Nanobody design against prostate and testis expressed protein 1

The target is prostate and testis expressed protein 1 from the bear family, Ursidae, and the sequence used may represent a single domain. Its binding site is a largely hydrophobic surface of strands and adjoining loops.

Target sequence: MTDIVQCRMCHIQFPGERCSRGRGICTAAEDEGCMTGRIFKKDGTLWLTFMGCLKNCANVDKIKWSVYWVKFRCCRGYDLCNEIL

Starting nanobody: QVQLQESGGGLVQAGGSLRLSCAASGNIFIVLIMGWYRQAPGKERELVASIFGYGLTLYADSVKGRFTISRDNAKNTVYLQMNSLKPEDTAVYYCAAAVARRDSSGRVIRDALNYWGQGTQVTVSS

Predicted starting complex, target first:
């Protein structure tokens, strides 16, 4: 496992579009991973995607939050791996 | 096993400010989402502000520009800075968190659970 990896950062990305806000790169420390999070509406359609570095990154499915469902996906294998999560 | 402890509520005059705090403790591997909901008498509980993992913040339209959510990741603590308070902001404010945990063998449990604080009253007088 590499000691560091670079991850895509994007604060807000709407479906089918390029990053609307906060596009960049963050550097994941040894205890971090590259993260992609997705927020889904109640009817199951994707509302937005966000990306970044996350300490203790772990895949988590179907978090209920208000009227939304949220999931997190993580990777660490190569730079910007989270762009295709 | 996870506890959320809120503080900072109270009575304030319109135009004033309050800062709410909420600390998460217990069997926590990572706090994925933290946020604040509120419920006024006779109304449904509504989401006020959320902060997601890396710092994505989202706000209800009614509080944008006046409220700021922030997080101290080292302490698993979330804050809500409430400025320019209006009587309409009067409600019980609840901290909420979506938390991933470890089992007794140290393995990450892949289902996050949602936890709620007990609520703190905010009253804004005119």
């Amino acid at each position: 496992m590499t000691d560091i990896v670079q991850c895509r950062m994007c604060h807000i990305q709407f479906p089918g579009e390029r990053c609307s806000r906060g596009r960049g790169i963050c550097t994941a420390a040894e205890d971090e991973g590259c993260m992609t999070g997705r927020i889904f509406k109640k009817d199951g359609t994707l509302w937005l995607t966000f990306m970044g570095c996350l300490k203790n990154c772990a895949n988590v499915d179907k978090i209920k939050w208000s009227v939304y469902w949220v999931k997190f996906r993580c990777c660490r294998g190569y730079d910007l791996c989270n762009e295709i999560l | 096993q996870v506890q959320l402890q809120e503080s900072g509520g109270g009575l304030v005059q319109a135009g004033g400010s309050l800062r709410l705090s909420c600390a998460a403790s217990g069997n926590i591997f990572i706090v994925l989402i933290m946020g604040w909901y509120r419920q006024a008498p006779g109304k449904e509980r509504e989401l006020v502000a959320s902060i997601f993992g890396y710092g994505l913040t989202l706000y209800a339209d009614s509080v944008k520009g006046r409220f700021t959510i922030s997080r101290d990741n080292a302490k698993n603590t979330v804050y809500l800075q409430m400025n320019s308070l209006k009587p309409e902001d009067t409600a019980v404010y609840y901290c909420a968190a979506a938390v991933a945990r470890r089992d007794s063998s140290g393995r990450v449990i892949r289902d996050a659970l949602n936890y709620w604080g007990q609520g703190t009253q905010v009253t804004v007088s005119s």

Residues are numbered sequentially along each chain, without an antibody numbering scheme. All structures and effects on binding described here come from computation, not experiment.

The nanobody begins with its three binding loops, CDR1 to CDR3, and part of its framework against the target. Each design makes one edit to the current lead, meaning the best binder so far, which is initially the starting nanobody.

1. The first design changes Ile33 to Thr in CDR1, where the isoleucine packs against the target's Ile63, Trp65, Val70 and Phe72. The resulting complex is predicted to be far looser than with the current lead. Threonine retains only Trp65, probably because it is too small and polar to cover this hydrophobic cluster. The binder's Asp111 also comes near the like-charged target Asp61.

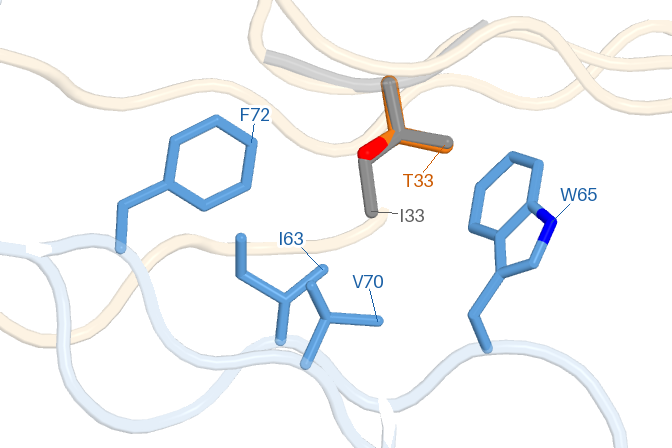
Ile33 to Thr beside target Ile63, Trp65, Val70 and Phe72, with the old side chain in gray, the new one in orange and target residues in blue. In every panel, a dashed line is a polar contact in that particular model; the text goes by what most predictions agree on, which may be fewer bonds.

2. In CDR3, the edit Ala100 to Leu replaces a residue that only grazes the target's Val60. Predicted binding is better than for the current lead, and the edit is carried forward. Leucine packs against Val60, suggesting that its longer nonpolar side chain closes a gap left by alanine.

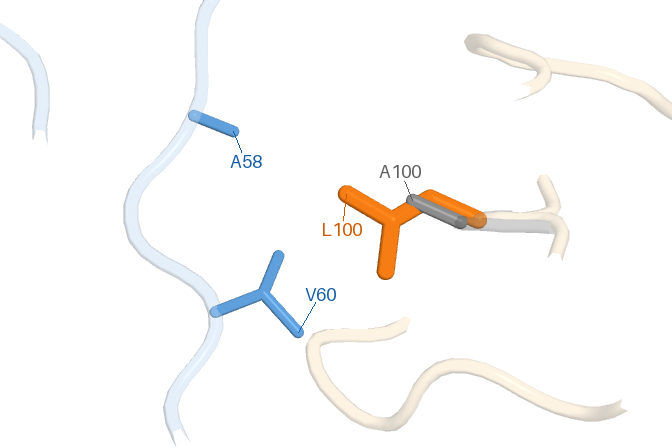
Ala100 to Leu, with target Ala58 and Val60.

3. Phe52 to Met alters a CDR2 residue resting on the target's Ile39, Phe50, Trp65 and Val70. The edit is expected to leave binding essentially unchanged, and is not kept. Methionine preserves these contacts except Trp65, which the binder's Leu47 now touches. A flexible hydrophobic chain can apparently stand in for the ring.

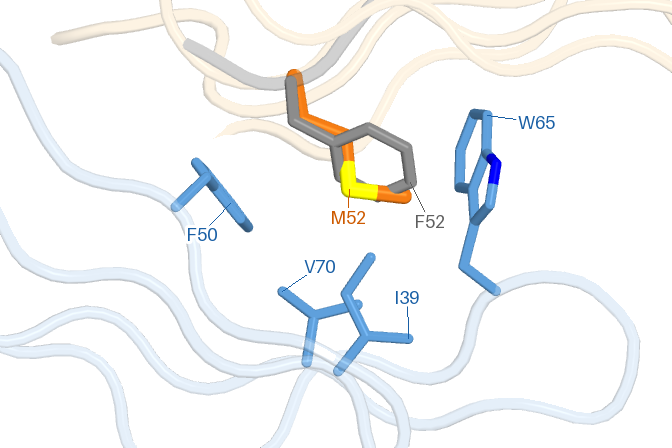
Phe52 to Met, with target Ile39, Phe50, Trp65 and Val70.

4. Leu32 to Asn changes a CDR1 side chain lying against the target's Val60, Ile63 and Phe72. The computed verdict is a large loss of binding. Asparagine leaves that patch and merely brushes target Leu54, while the binder's Phe29 and Ile30 lose target Asn56. A polar amide probably cannot anchor the loop here, and a new salt bridge from binder Arg110 to target Asp61 does not compensate.

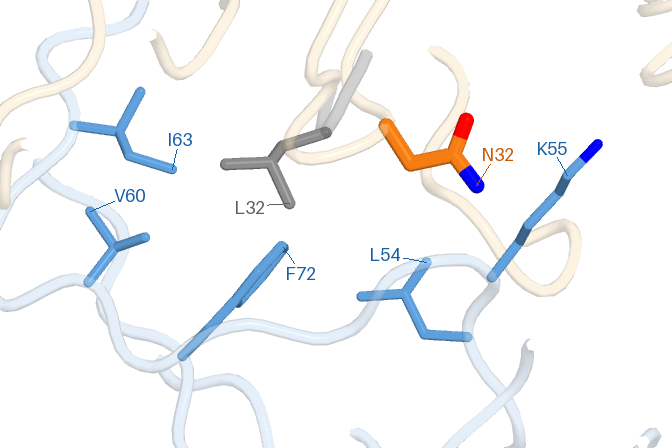
Leu32 to Asn, with target Leu54, Val60, Ile63 and Phe72.

5. Ile30 to Leu exchanges a CDR1 residue that contacts the target's Leu54 and Asn56. This form is predicted to perform on a par with the current lead, which stays in place. Leucine keeps Leu54 but not Asn56, so an aliphatic contact with the former may be what matters.

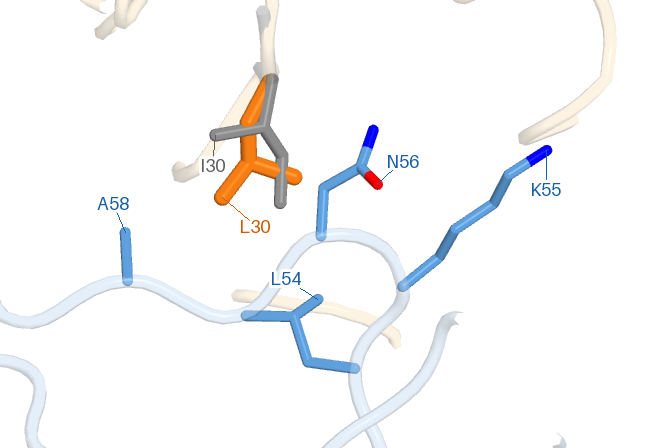
Ile30 to Leu, with target Leu54, Lys55, Asn56 and Ala58.

6. In CDR2, Leu56 to Tyr replaces a side chain packed on the target's Ile12 and Phe50. The modelled complex is much looser than with the current lead. Tyrosine keeps both partners and also reaches target His11, Ile39 and Leu48, so the contacts do not explain the loss. Its bulk or its hydroxyl may be poorly accommodated.

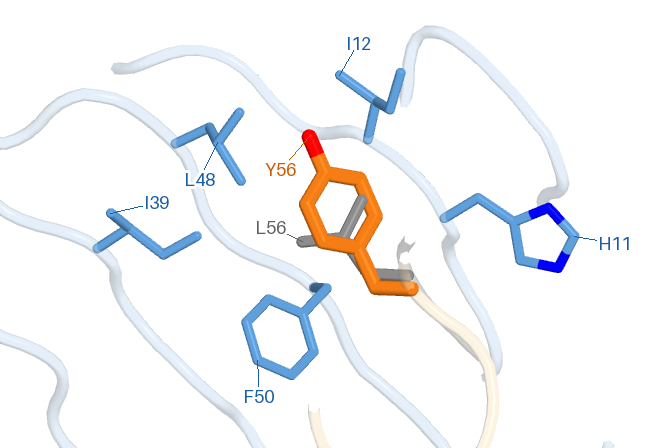
Leu56 to Tyr, with target His11, Ile12, Ile39, Leu48 and Phe50.

7. Ile33 to Leu returns to the CDR1 residue facing the target's Ile63, Trp65, Val70 and Phe72. Compared with the current lead, predicted binding is worse. Leucine touches the same residues, although the binder's Ala112 loses target Ile63. The contacts offer little explanation, but isoleucine's branching close to the backbone may fit the cluster better.

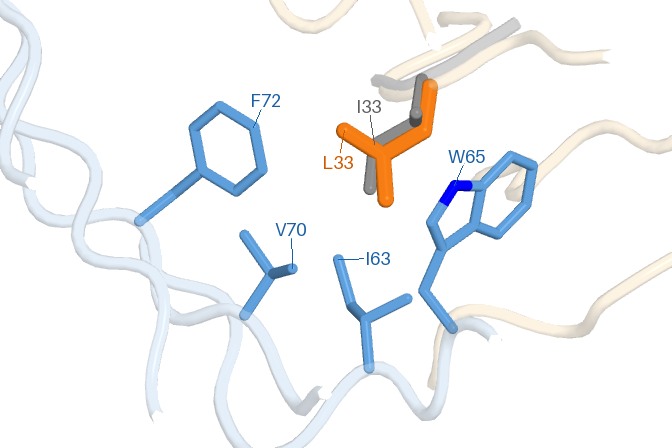
Ile33 to Leu, with target Ile63, Trp65, Val70 and Phe72.

8. Phe29 to His alters a CDR1 residue that packs on the target's Asn56 and hydrogen bonds to it through its own backbone. The edit is predicted to strengthen binding, and this design becomes the current lead. Histidine preserves both interactions and adds a hydrogen bond to the Asn56 backbone. A polar ring plausibly suits this polar loop better than a phenyl group does.

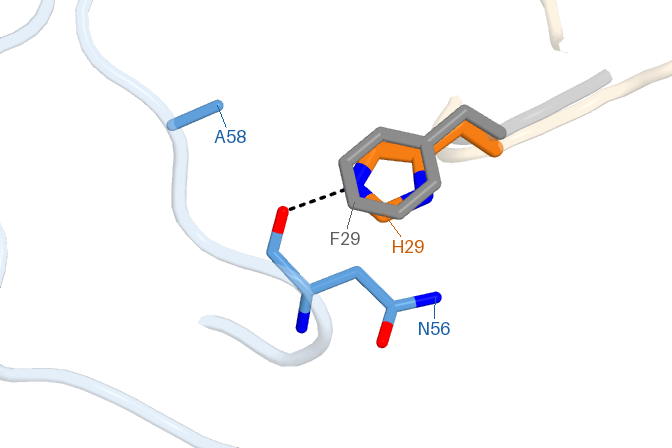
Phe29 to His, with target Asn56 and Ala58.

9. Leu58 to Lys changes a CDR2 residue that lies on the target's Trp47 and Leu48. The computed verdict is sharply worsened binding. Lysine keeps Trp47 and packs on and hydrogen bonds to target Tyr68, but loses Leu48, while the binder's Ile33 parts from target Phe72. Placing a charge against this nonpolar surface probably costs more than the new bond returns.

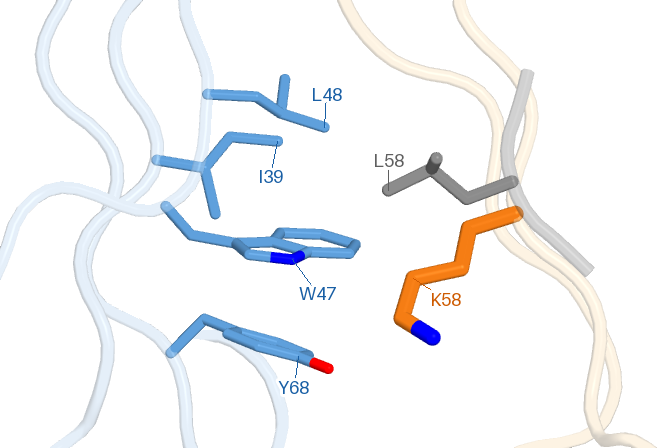
Leu58 to Lys, with target Trp47, Leu48 and Tyr68.

10. Ile33 to Thr is now made in the lead carrying His29 and Leu100, where the isoleucine still meets the target's Ile63, Trp65, Val70 and Phe72. This form is expected to bind worse than the current lead, though by less than in the first design. Threonine again holds only Trp65, suggesting that isoleucine-like branching is insufficient without the nonpolar bulk.

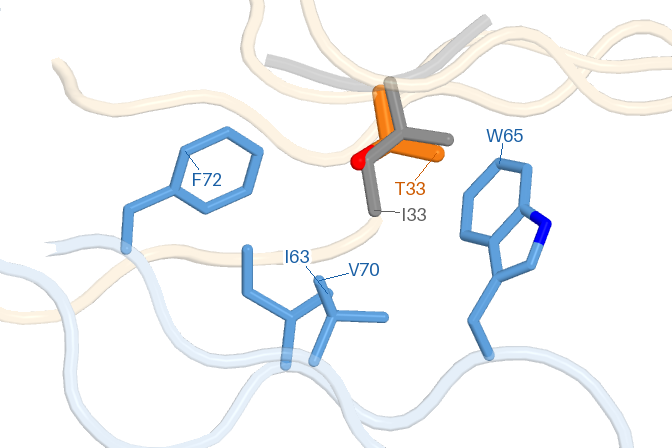
Ile33 to Thr, with target Ile63, Trp65, Val70 and Phe72.

11. Ile33 to Ala replaces the same CDR1 contact with the target's Ile63, Trp65, Val70 and Phe72. The complex is predicted to be far looser than with the current lead. Alanine reaches only Trp65, and the binder's Tyr54 shifts away from target Cys53, Leu54 and Lys55. Since alanine is nonpolar, lost volume appears costly in itself.

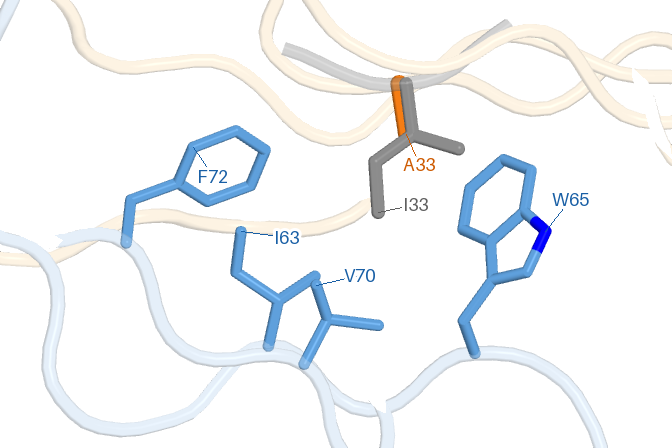
Ile33 to Ala, with target Ile63, Trp65, Val70 and Phe72.

12. Ile30 to Phe edits a CDR1 residue whose packing partner in the current lead is the target's Leu54. Modelled binding comes out much worse. The ring still meets Leu54, but the binder's His29 loses its backbone hydrogen bond to target Asn56, and binder Leu32 and Ile33 lose target Val60 and Ile63, respectively. A position that accepts leucine apparently cannot take a ring without displacing the loop.

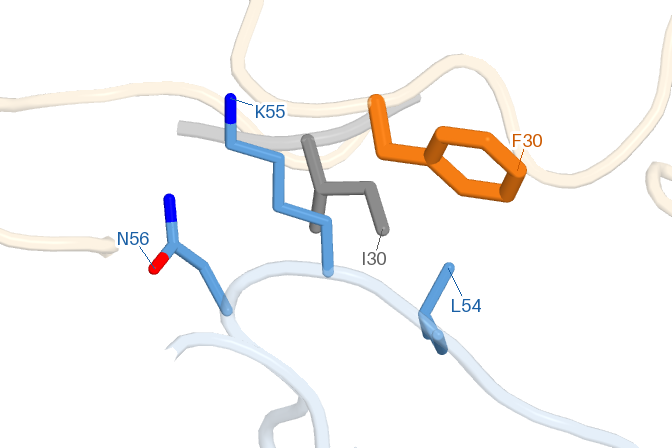
Ile30 to Phe, with target Leu54, Lys55 and Asn56.

13. In CDR2, Tyr54 to Leu replaces a residue that packs on the target's Cys53 and Leu54 and hydrogen bonds to the backbone of its Lys55. The edit is predicted to leave binding about the same, and is not retained. The new leucine contacts target Met35, Phe50, Met51, Gly52 and Leu54. This nonpolar packing may offset the lost hydrogen bond.

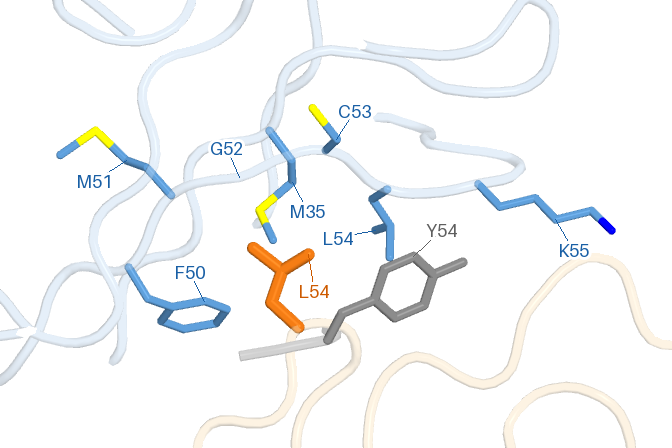
Binder Tyr54 to Leu, with target Met35, Phe50, Cys53, Leu54 and Lys55.

14. Arg110 to Ser changes a CDR3 residue with no persistent target contact. The computed verdict is steady binding, and the current lead stands. Serine makes no lasting contact either, which probably explains why removing the charge matters so little.

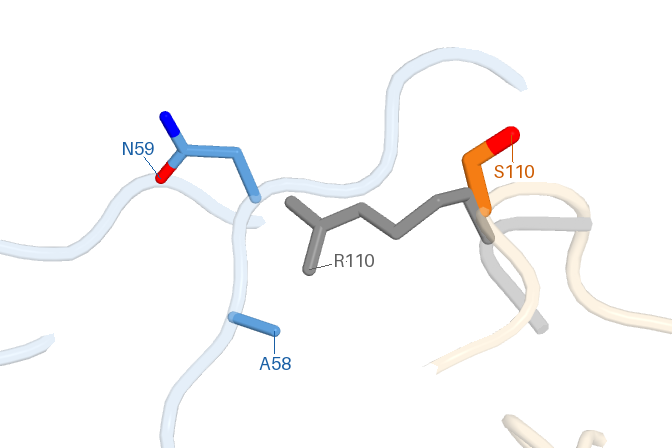
Arg110 to Ser, with target Ala58 and Asn59.

15. Ile33 to Tyr again replaces the CDR1 side chain set among the target's Ile63, Trp65, Val70 and Phe72. This form is predicted to perform far below the current lead. Tyrosine hydrogen bonds to the backbone of target Lys64 but loses Val70 and Phe72, while the binder's Ala96 and Ala98 lose Trp65. The large, polar-tipped ring seems to disrupt the surrounding packing.

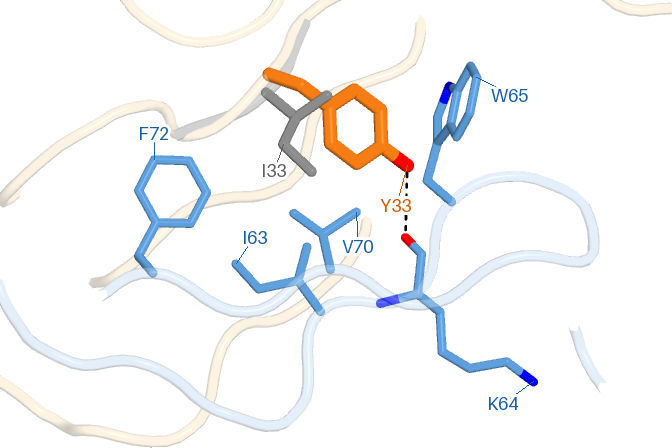
Ile33 to Tyr, with target Ile63, Lys64, Trp65, Val70 and Phe72.

16. Ile33 to Phe places a different ring where isoleucine contacts the target's Ile63, Trp65, Val70 and Phe72. The modelled complex is looser than with the current lead. Phenylalanine keeps all these partners, but the binder's Leu32 loses Ile63 and its Phe52 loses Trp65. Together, the variants suggest that this position requires a particular size and shape as well as hydrophobicity.

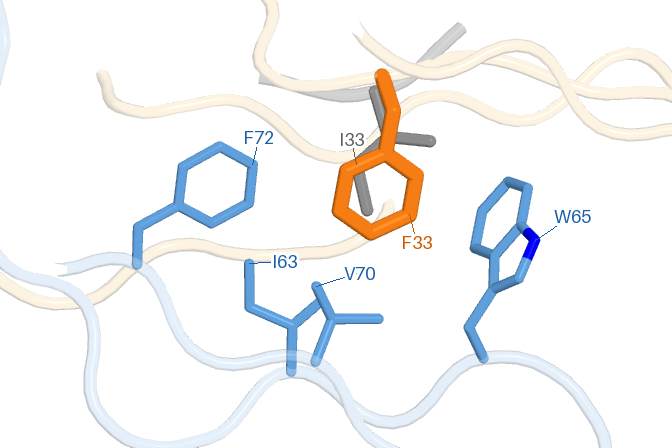
Ile33 to Phe, with target Ile63, Trp65, Val70 and Phe72.

17. Phe52 to Tyr adds a hydroxyl to the CDR2 ring packed on the target's Ile39, Phe50, Trp65 and Val70. Predicted binding is equivalent to that of the current lead, which is retained. Tyrosine keeps the same partners. As with methionine, a sizeable hydrophobic surface seems sufficient here.

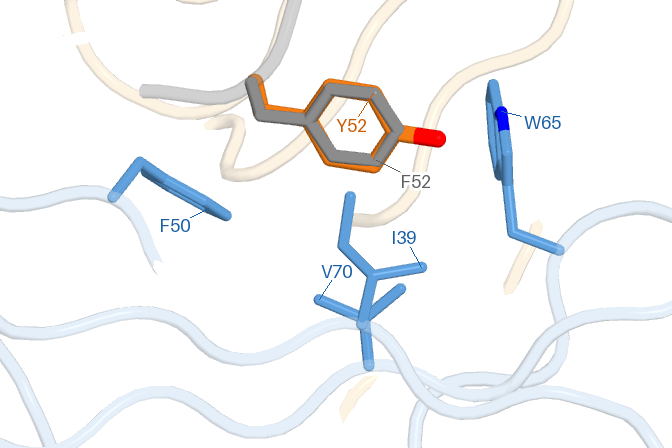
Phe52 to Tyr, with target Ile39, Phe50, Trp65 and Val70.

18. In CDR2, Gly55 to Val introduces a side chain where glycine makes only glancing contact with the target's His11. The edit is expected to strengthen binding, and it joins the current lead. Valine packs on target Met9, His11 and Phe50. Filling this space apparently outweighs the loss of binder Tyr54's contact with target Cys53 and its hydrogen bond to target Lys55.

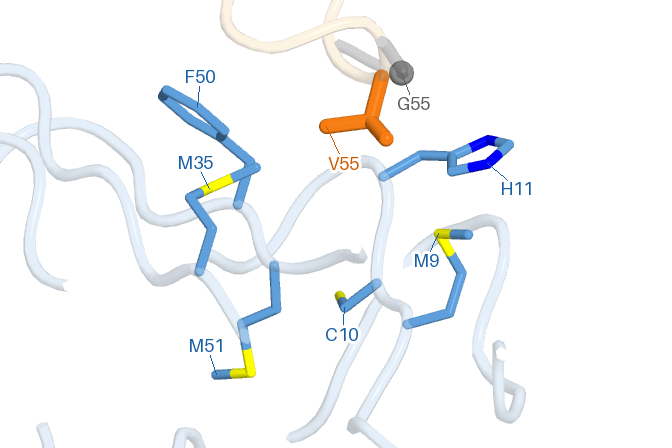
Gly55 to Val, with target Met9, His11 and Phe50.

19. Met34 to Val alters a CDR1 residue that scarcely meets the target's Trp65. The computed verdict is no appreciable change in binding, and the edit is not kept. Valine is equally remote from Trp65, so this side chain probably contributes little to the interface.

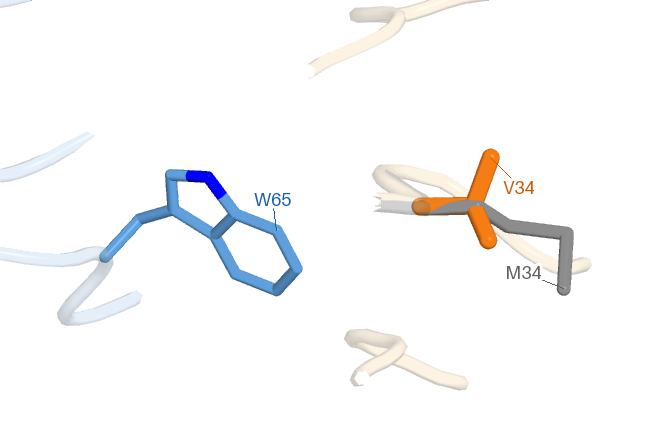
Met34 to Val, with target Trp65.

The best design overall is the eighteenth, which combines Phe29 to His, Gly55 to Val and Ala100 to Leu. It is predicted to bind far better than the starting nanobody, and its interface is modelled with confidence.

Final nanobody: QVQLQESGGGLVQAGGSLRLSCAASGNIHIVLIMGWYRQAPGKERELVASIFGYVLTLYADSVKGRFTISRDNAKNTVYLQMNSLKPEDTAVYYCAAAVLRRDSSGRVIRDALNYWGQGTQVTVSS

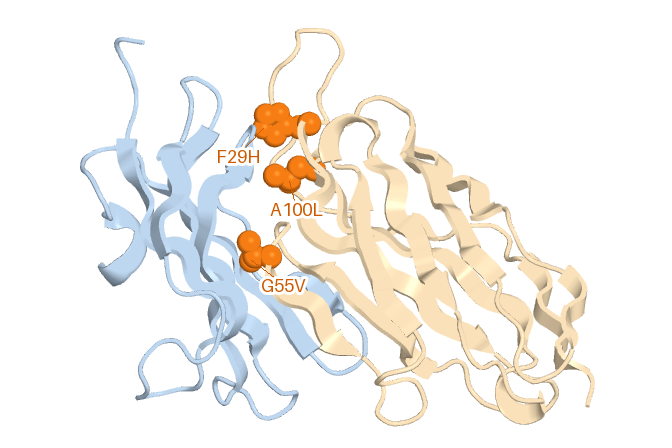
The final complex, with the target in pale blue, the binder in pale orange and the side chains that differ from the start as orange spheres.

The predictions favor a binder that fits closely over the target's hydrophobic surface from Val60 and Ile63 to Trp65, Val70 and Phe72. Binder Leu32 and Ile33 appear central, and isoleucine outperforms every replacement tried at position 33. The binder's Tyr37, Ser50 and Asn114 add hydrogen bonds to target Ser66, Trp65 and Lys64, respectively, though their importance is untested. On the neighboring strands, leucine is favored over the alternatives tried at binder positions 56 and 58, while position 52 accepts Phe, Tyr or Met and position 54 accepts Tyr or Leu.

The predicted gains come from aliphatic side chains where the binder initially falls short of the target, Val55 against Met9, His11 and Phe50 and Leu100 against Val60, and from a hydrogen-bonding His29 beside target Asn56. The edits at binder positions 34 and 110 make little difference. The predictions argue against a polar residue at 32, a smaller residue at 33, a charge at 58, and aromatic rings at 30, 33 or 56, even where such changes create new contacts.